Student: The target is a ribbon-helix-helix domain-containing protein from Alphaproteobacteria.

Target sequence: MDQVAFDPTVRKRSVTIAGHRTSVSLEEPFWDALKDLAKARGQSVNDMVTEIDAGRSGNLSSAIRIKVLEAYREAPSYKESRRRVG

Starting binder: PLPESEAGKKLPKEKRDFIRDIAEVIAFMLRDFARRYRKGARKKGMSEQEMKEYLYNHVGKPLAKDFLKSQGGSKADFDIALDLVKKLFVDQ

This is the structural model for those sequences.
Amino acid sequence: MDQVAFDPTVRKRSVTIAGHRTSVSLEEPFWDALKDLAKARGQSVNDMVTEIDAGRSGNLSSAIRIKVLEAYREAPSYKESRRRVG
Amino acid sequence: PLPESEAGKKLPKEKRDFIRDIAEVIAFMLRDFARRYRKGARKKGMSEQEMKEYLYNHVGKPLAKDFLKSQGGSKADFDIALDLVKKLFVDQ
Repeated sequence: MDQVAFDPTVRKRSVTIAGHRTSVSLEEPFWDALKDLAKARGQSVNDMVTEIDAGRSGNLSSAIRIKVLEAYREAPSYKESRRRVG
Repeated sequence: PLPESEAGKKLPKEKRDFIRDIAEVIAFMLRDFARRYRKGARKKGMSEQEMKEYLYNHVGKPLAKDFLKSQGGSKADFDIALDLVKKLFVDQ
């Protein structure tokens, strides 16, 4: 079966959180978004995941997806798009 | 403003507004992802519509489920949000 050009499938990756390895399953676009967010803030992905883990109230993958959504909600580009559309 | 679904019309206004707001930001995220991945998808033979449906099913659905569940949302809330995301992103 042909592989699609991006690959938004779930991918399990190991991350280190406060010295402990943790397995995280996320769709590839969320990994990409997390990397962009970390870069924009001058953080490593591991540091960002550690912060998310410390504050989470659900499983880690869900907390990461929600963090990415919240970053988009606060982004100037999203806020600007809402003003122009509506 | 987005058209309301029949199920959405039966909900309190505050919940309808919240679900609509979430659907709007998810659609915005999906458009940003589509912009980012369009060239790669095309190189691998995906049509624009195939790419959009893939993002909707593999990014939009999991995100809507996670966020609405975190806010105490029901399956009905999830279905309403997904219908709106589909209209805002897939059907555009």

Tutor: All the structures and binding effects here come from computation rather than measurement.

Student: What happens when the binder's aspartate 21 goes to arginine and isoleucine 22 to valine?

Tutor: The mutant is predicted to bind about as well as its parent, meaning the best design so far, so neither swap is kept. Asp21 forms a salt bridge with the target's Arg82, whereas Arg21 puts two positive charges close together. Val22 loses a faint contact with target Arg73. Apparently neither interaction contributes much.

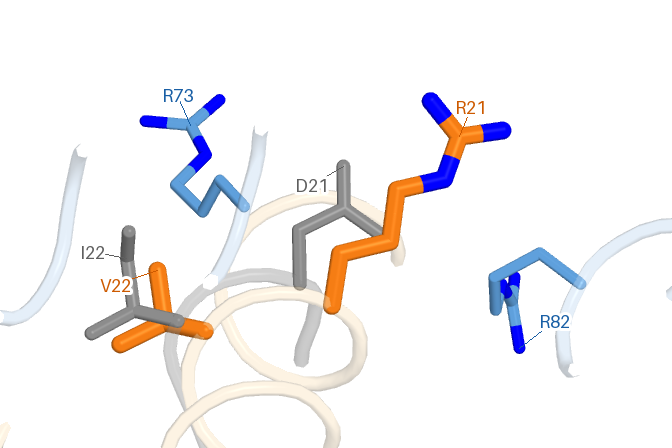
Aspartate 21 to arginine and isoleucine 22 to valine near target Arg73 and Arg82, with old side chains gray, new ones orange and target residues blue. Throughout, dashed lines are the polar contacts of just the one model drawn; the text goes by what most predictions agree on, which may be fewer bonds.

Student: What about aspartate 66 to phenylalanine?

Tutor: Predicted binding hardly changes, and Asp66 stays. From the binder's third helix, it makes a hydrogen bond to target Ser62 and a salt bridge to Arg65. Phenylalanine only rests against Ser62, which suggests those polar links are dispensable.

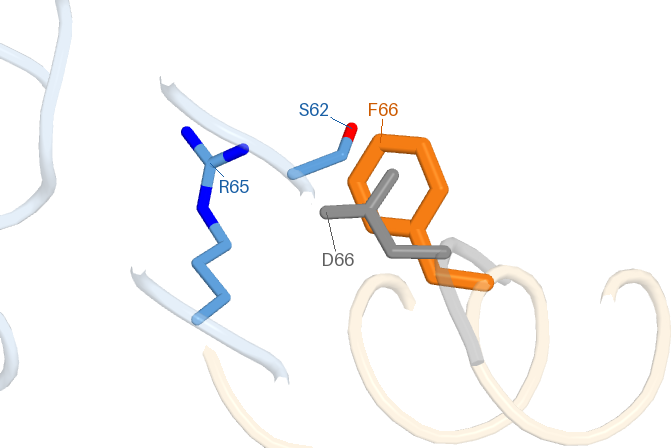
Aspartate 66 to phenylalanine, beside target Ser62 and Arg65.

Student: And methionine 29 to lysine?

Tutor: This mutant is predicted to bind worse and is set aside. Met29, in the binder's second helix, lies against the target's Phe30, Leu69 and Tyr72. Lysine keeps only Tyr72, adding a hydrogen bond to it, and the binder's Met51 and Leu55 lose touch with target Phe6. A charged tip probably suits this hydrophobic patch poorly.

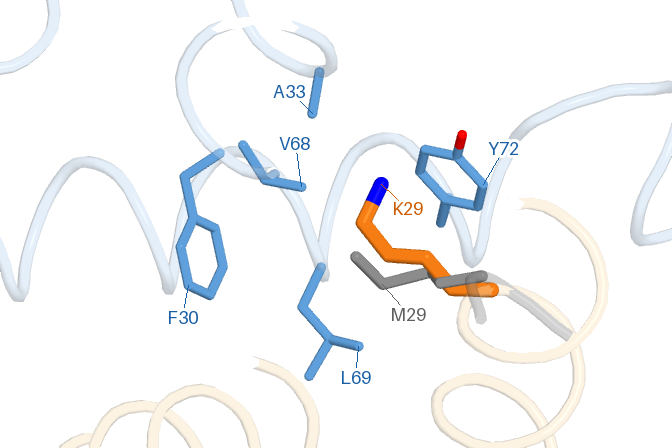
Methionine 29 to lysine, with target Phe30, Leu69 and Tyr72.

Student: How does valine 59 to serine fare?

Tutor: It is predicted to boost binding, and the mutant becomes the parent. Val59, in the third helix, touches target Pro29 and Phe30, while serine touches only Phe30. Elsewhere, the binder's Phe33 now reaches target Phe30, and its Lys44 reaches target Phe6. The smaller side chain may let the surrounding surfaces settle together.

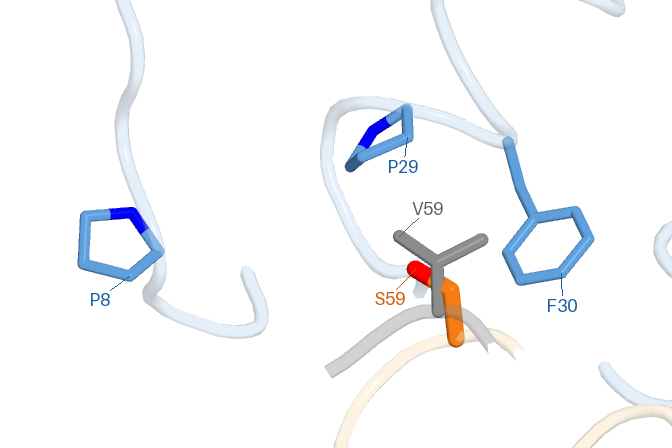
Valine 59 to serine, near target Pro8, Pro29 and Phe30.

Student: With Ser59 in place, what does methionine 29 to lysine do?

Tutor: It is predicted to bind far worse, so Met29 remains. Methionine contacts target Phe30 and Tyr72 in this parent, but with lysine the binder cannot be placed reliably on the target. The cost of burying a charge is again a plausible cause.

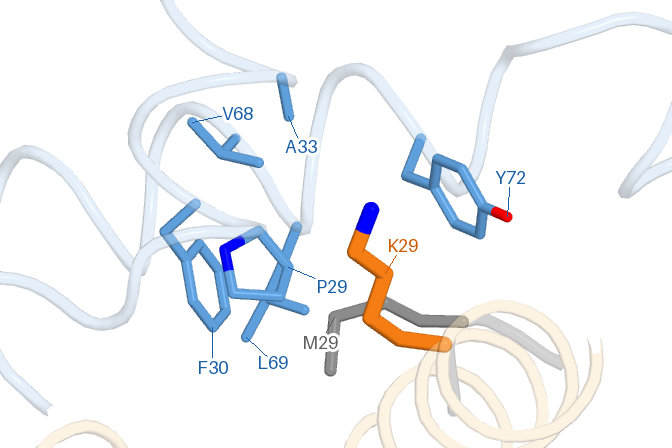
Methionine 29 to lysine, among target Pro29, Phe30, Leu69 and Tyr72.

Student: What comes of valine 25 to glycine?

Tutor: The mutant is predicted to bind much as before, and the parent stands. Val25, in the second helix, nestles among target Leu69, Tyr72, Arg73 and Tyr78. Glycine gives up that packing and makes a hydrogen bond from its backbone to Tyr78. The contacts don't readily explain why this costs so little.

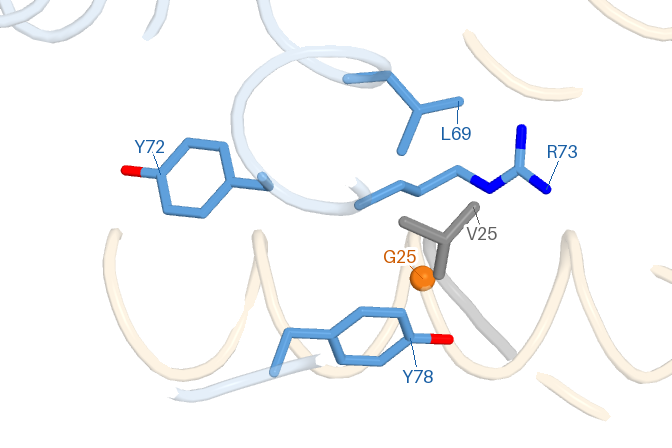
Valine 25 to glycine, with target Leu69, Tyr72, Arg73 and Tyr78.

Student: And phenylalanine 67 to serine?

Tutor: That swap is predicted to diminish binding sharply and is dropped. Phe67, in the third helix, covers the target's Ile66 and Leu69, and with serine no dependable bound arrangement emerges. A small polar group presumably cannot replace the ring against those nonpolar side chains.

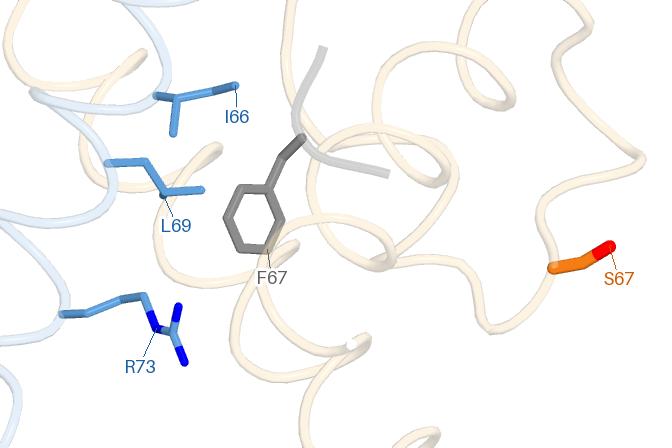
Phenylalanine 67 to serine, overlaid on the parent's pose near target Ile66, Leu69 and Arg73.

Student: What about leucine 63 to alanine?

Tutor: This mutant is predicted to bind much worse, so the parent stays. Leu63 sits one helical turn from Phe67 and meets target Phe30, Arg65 and Leu69. The alanine mutant has no trustworthy placement, perhaps because a lone methyl group leaves a gap in the interface.

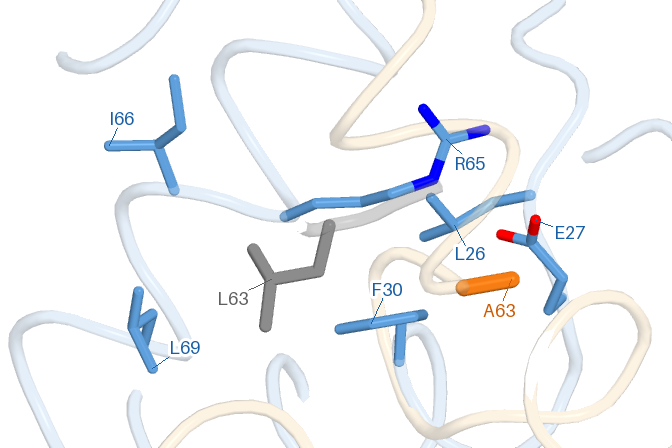
Leucine 63 to alanine, overlaid on the parent's pose near target Phe30, Arg65 and Leu69.

Student: How about glutamate 4 to leucine together with leucine 63 to valine?

Tutor: The pair is predicted to boost binding, and both swaps enter the parent. Binder position 4 lies in a loop and makes no lasting target contact with either residue. Val63 retains target Phe30, Arg65 and Leu69, and the binder's Met29 regains Leu69. Valine seems to offer enough nonpolar bulk where alanine does not, but the gain can't be assigned to either swap alone.

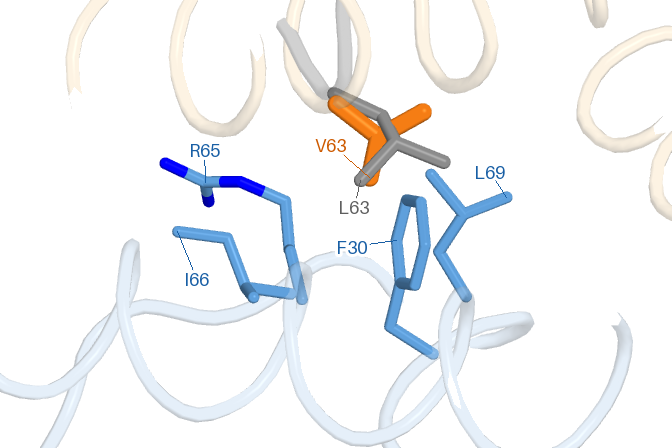
Leucine 63 to valine, with target Phe30, Arg65, Ile66 and Leu69.

Student: What does tyrosine 54 to alanine do?

Tutor: The mutant is predicted to bind better and takes over as parent. Tyr54, in the third helix, leans on target Pro8, whereas alanine meets target Phe6. The binder's Leu55 also picks up Phe6, its His58 takes over at Pro8, and its Phe33 reaches target Ala33. Removing the bulky ring may let the target's loop lie closer along the helix.

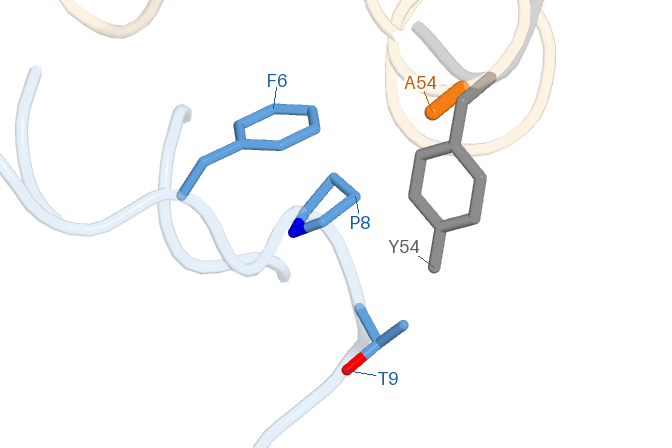
Tyrosine 54 to alanine, beside target Phe6, Pro8 and Thr9.

Student: And methionine 29 to glutamine with aspartate 32 to leucine?

Tutor: Together they are predicted to diminish binding greatly, and neither is kept. Gln29 still touches target Phe30 and Leu69 but loses Tyr72, while Leu32 touches Tyr72 without aspartate's hydrogen bond. The binder shifts: its Phe33 leaves target Ala33 and Tyr72, and its Arg36 trades a salt bridge with target Asp36 for one with Glu28. A disturbed fit around Tyr72 may be responsible, through either swap or both.

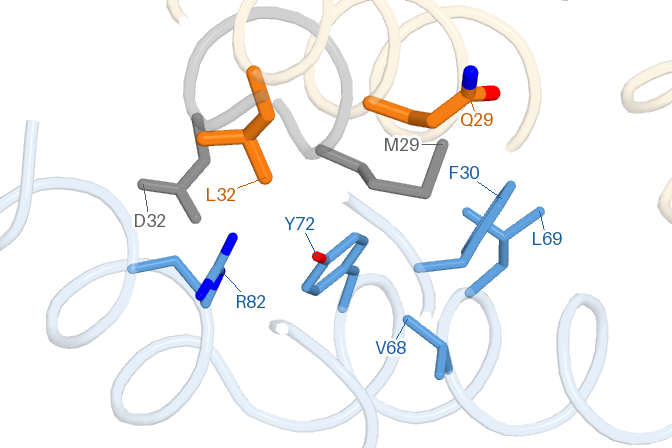
Methionine 29 to glutamine and aspartate 32 to leucine, near target Phe30, Leu69 and Tyr72.

Student: What happens with glutamate 24 to arginine?

Tutor: Predicted binding stays about level, and Glu24 is retained. Its salt bridge from the second helix to target Arg82 gives way to neighboring positive charges. As at position 21, reversing the charge matters little, possibly because water screens it.

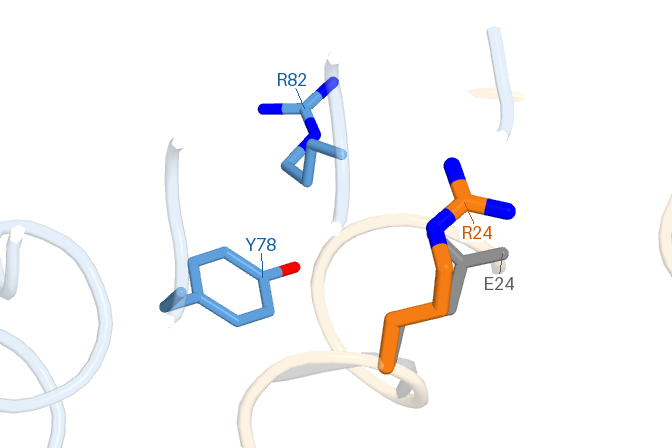
Glutamate 24 to arginine, beside target Tyr78 and Arg82.

Student: What about aspartate 21 to glutamate plus serine 70 to alanine?

Tutor: This mutant is predicted to bind like the parent and doesn't replace it. The longer Glu21 pairs with target Arg73 instead of Arg82, exchanging one salt bridge for another. Binder position 70 only grazes target Ile66, whether serine or alanine.

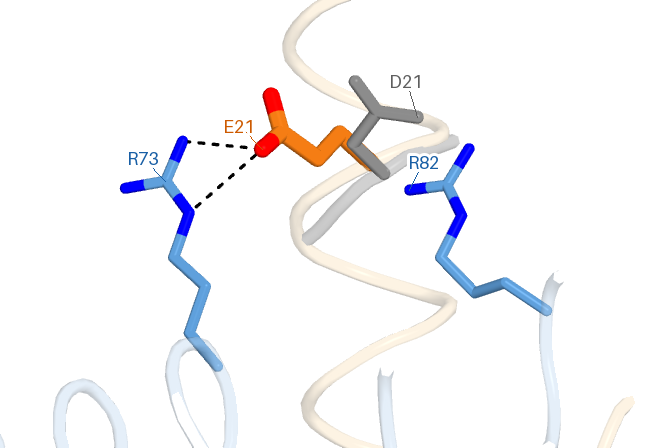
Aspartate 21 to glutamate, with target Arg73 and Arg82.

Student: And lysine 39 to alanine with phenylalanine 67 to methionine?

Tutor: Little change in binding is predicted, so the parent holds. Binder position 39 merely brushes target Gln3 either way. Met67 covers target Ile66 and Leu69 as phenylalanine does. Considering the serine mutant too, this position seems to need hydrophobic bulk, though not necessarily a ring.

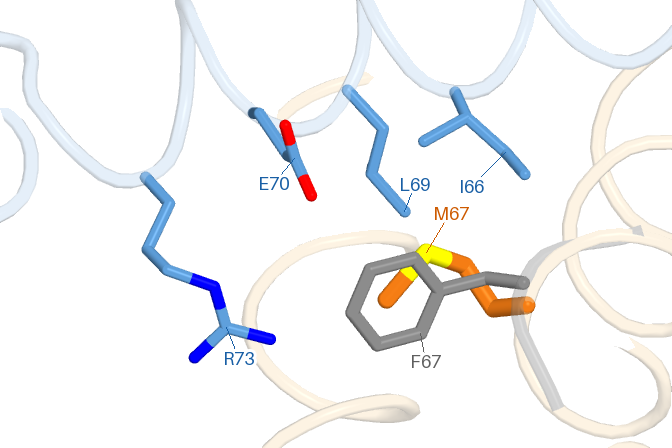
Phenylalanine 67 to methionine, near target Ile66 and Leu69.

Student: How do valine 25 to isoleucine and phenylalanine 67 to tryptophan fare together?

Tutor: They are predicted to leave binding about the same, and neither is carried forward. Ile25 keeps target Leu69, Arg73 and Tyr78 but loses Tyr72. Trp67 holds target Ile66 and Leu69 and extends to Glu70 and Arg73. The wider reach brings no net benefit in this pairing.

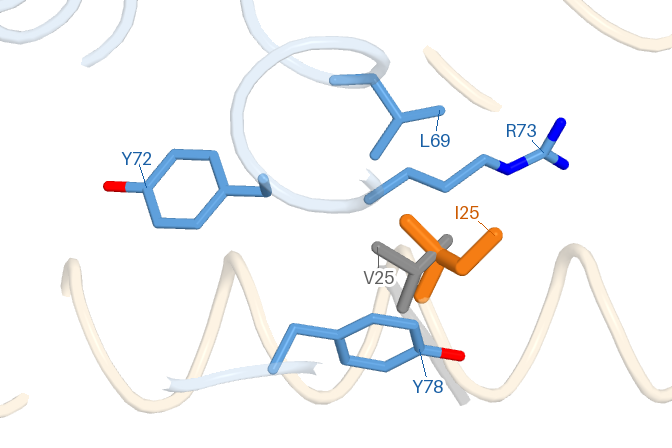
Valine 25 to isoleucine, among target Leu69, Tyr72, Arg73 and Tyr78.

Student: What does serine 59 to asparagine do?

Tutor: The mutant is predicted to bind comparably, so Ser59 stays. Asparagine keeps target Phe30, adds Pro29 and forms a hydrogen bond to the backbone of Pro8. The binder's His58 gains target Thr9, while its Phe33 loses target Ala33. The new hydrogen bond may only repay the cost of taking the amide out of water.

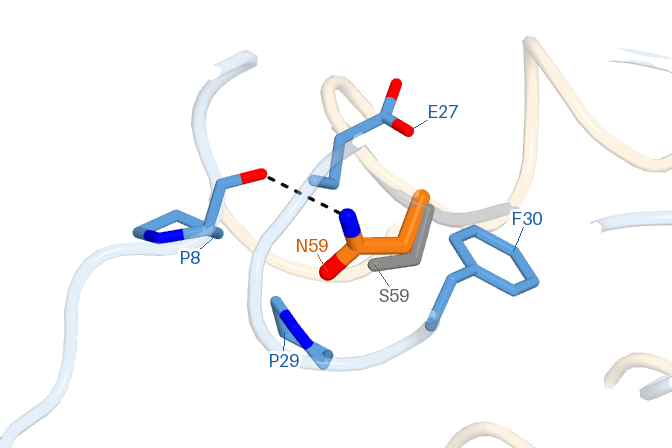
Serine 59 to asparagine, with target Pro8, Pro29 and Phe30.

Student: And aspartate 21 to glutamate on its own?

Tutor: Predicted binding is essentially unchanged, and the parent keeps Asp21. The salt bridge again moves from target Arg82 to Arg73, suggesting that neither partner offers an advantage.

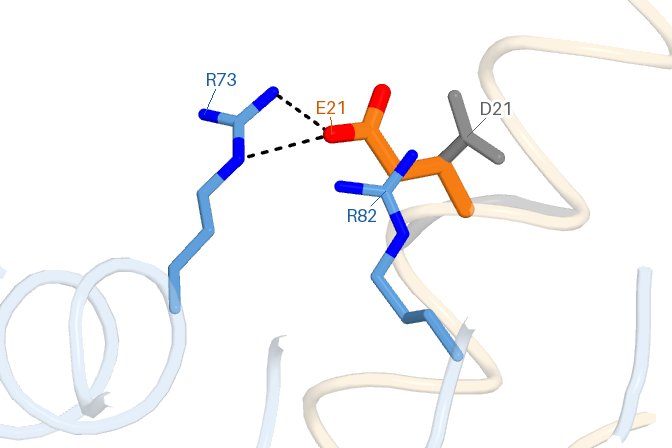
Aspartate 21 to glutamate, near target Arg73 and Arg82.

Student: What about phenylalanine 33 to methionine?

Tutor: It is predicted to bind about equally well and isn't adopted. The binder's Phe33, in the second helix, spans target Pro29, Phe30, Ala33 and Tyr72. Methionine keeps just Pro29 and Phe30, which may be enough nonpolar contact here.

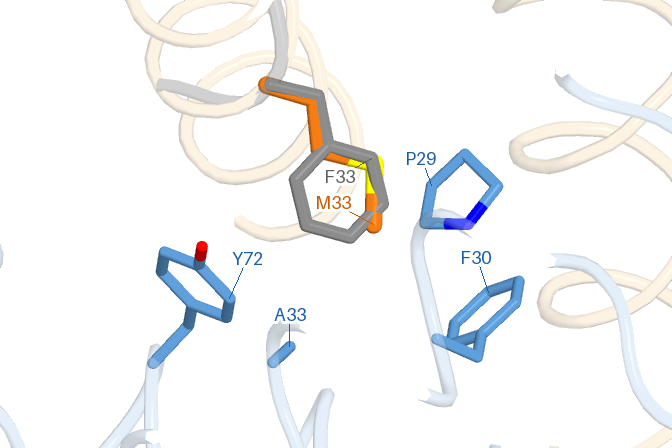
Phenylalanine 33 to methionine, with target Pro29, Phe30, Ala33 and Tyr72.

Student: And histidine 58 to asparagine?

Tutor: The swap is predicted to make little difference to binding, so His58 remains. Both side chains rest against target Pro8 from the third helix, so that contact doesn't appear to require histidine's ring.

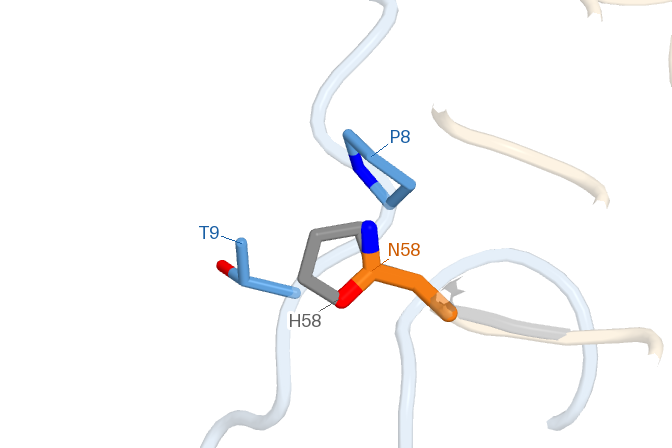
Histidine 58 to asparagine, beside target Pro8 and Thr9.

Student: Which design ranks highest overall?

Tutor: The one carrying glutamate 4 to leucine, tyrosine 54 to alanine, valine 59 to serine and leucine 63 to valine. It is predicted to bind far better than the starting binder, and its interface is modelled with confidence.

Its sequence: PLPLSEAGKKLPKEKRDFIRDIAEVIAFMLRDFARRYRKGARKKGMSEQEMKEALYNHSGKPVAKDFLKSQGGSKADFDIALDLVKKLFVDQ

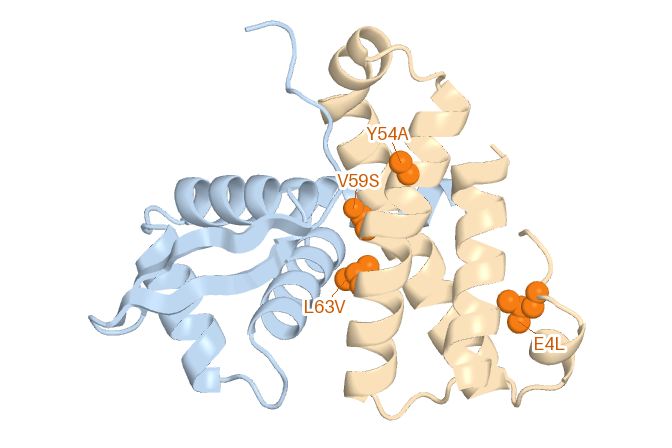
The whole final complex, with the target pale blue, the binder pale orange and side chains that differ from the start as orange spheres.

Student: So what does this target want from a binder?

Tutor: The predictions favor hydrophobic cover over the target's Phe30, Ile66, Leu69 and Tyr72. On the binder, that means methionine at 29, a medium aliphatic residue such as valine or leucine at 63, and a large nonpolar one at 67, where phenylalanine, methionine and tryptophan all appear to serve. They also favor alanine over tyrosine at 54, facing the target loop that holds Phe6 and Pro8, and serine or asparagine over valine at 59.

Binder positions 21, 24 and 66 seem tolerant despite their salt bridges, and 25, 33 and 58 accept the swaps tried. What the predictions disfavor is lysine at 29, glutamine there combined with leucine at 32, and shrinking 63 to alanine or 67 to serine.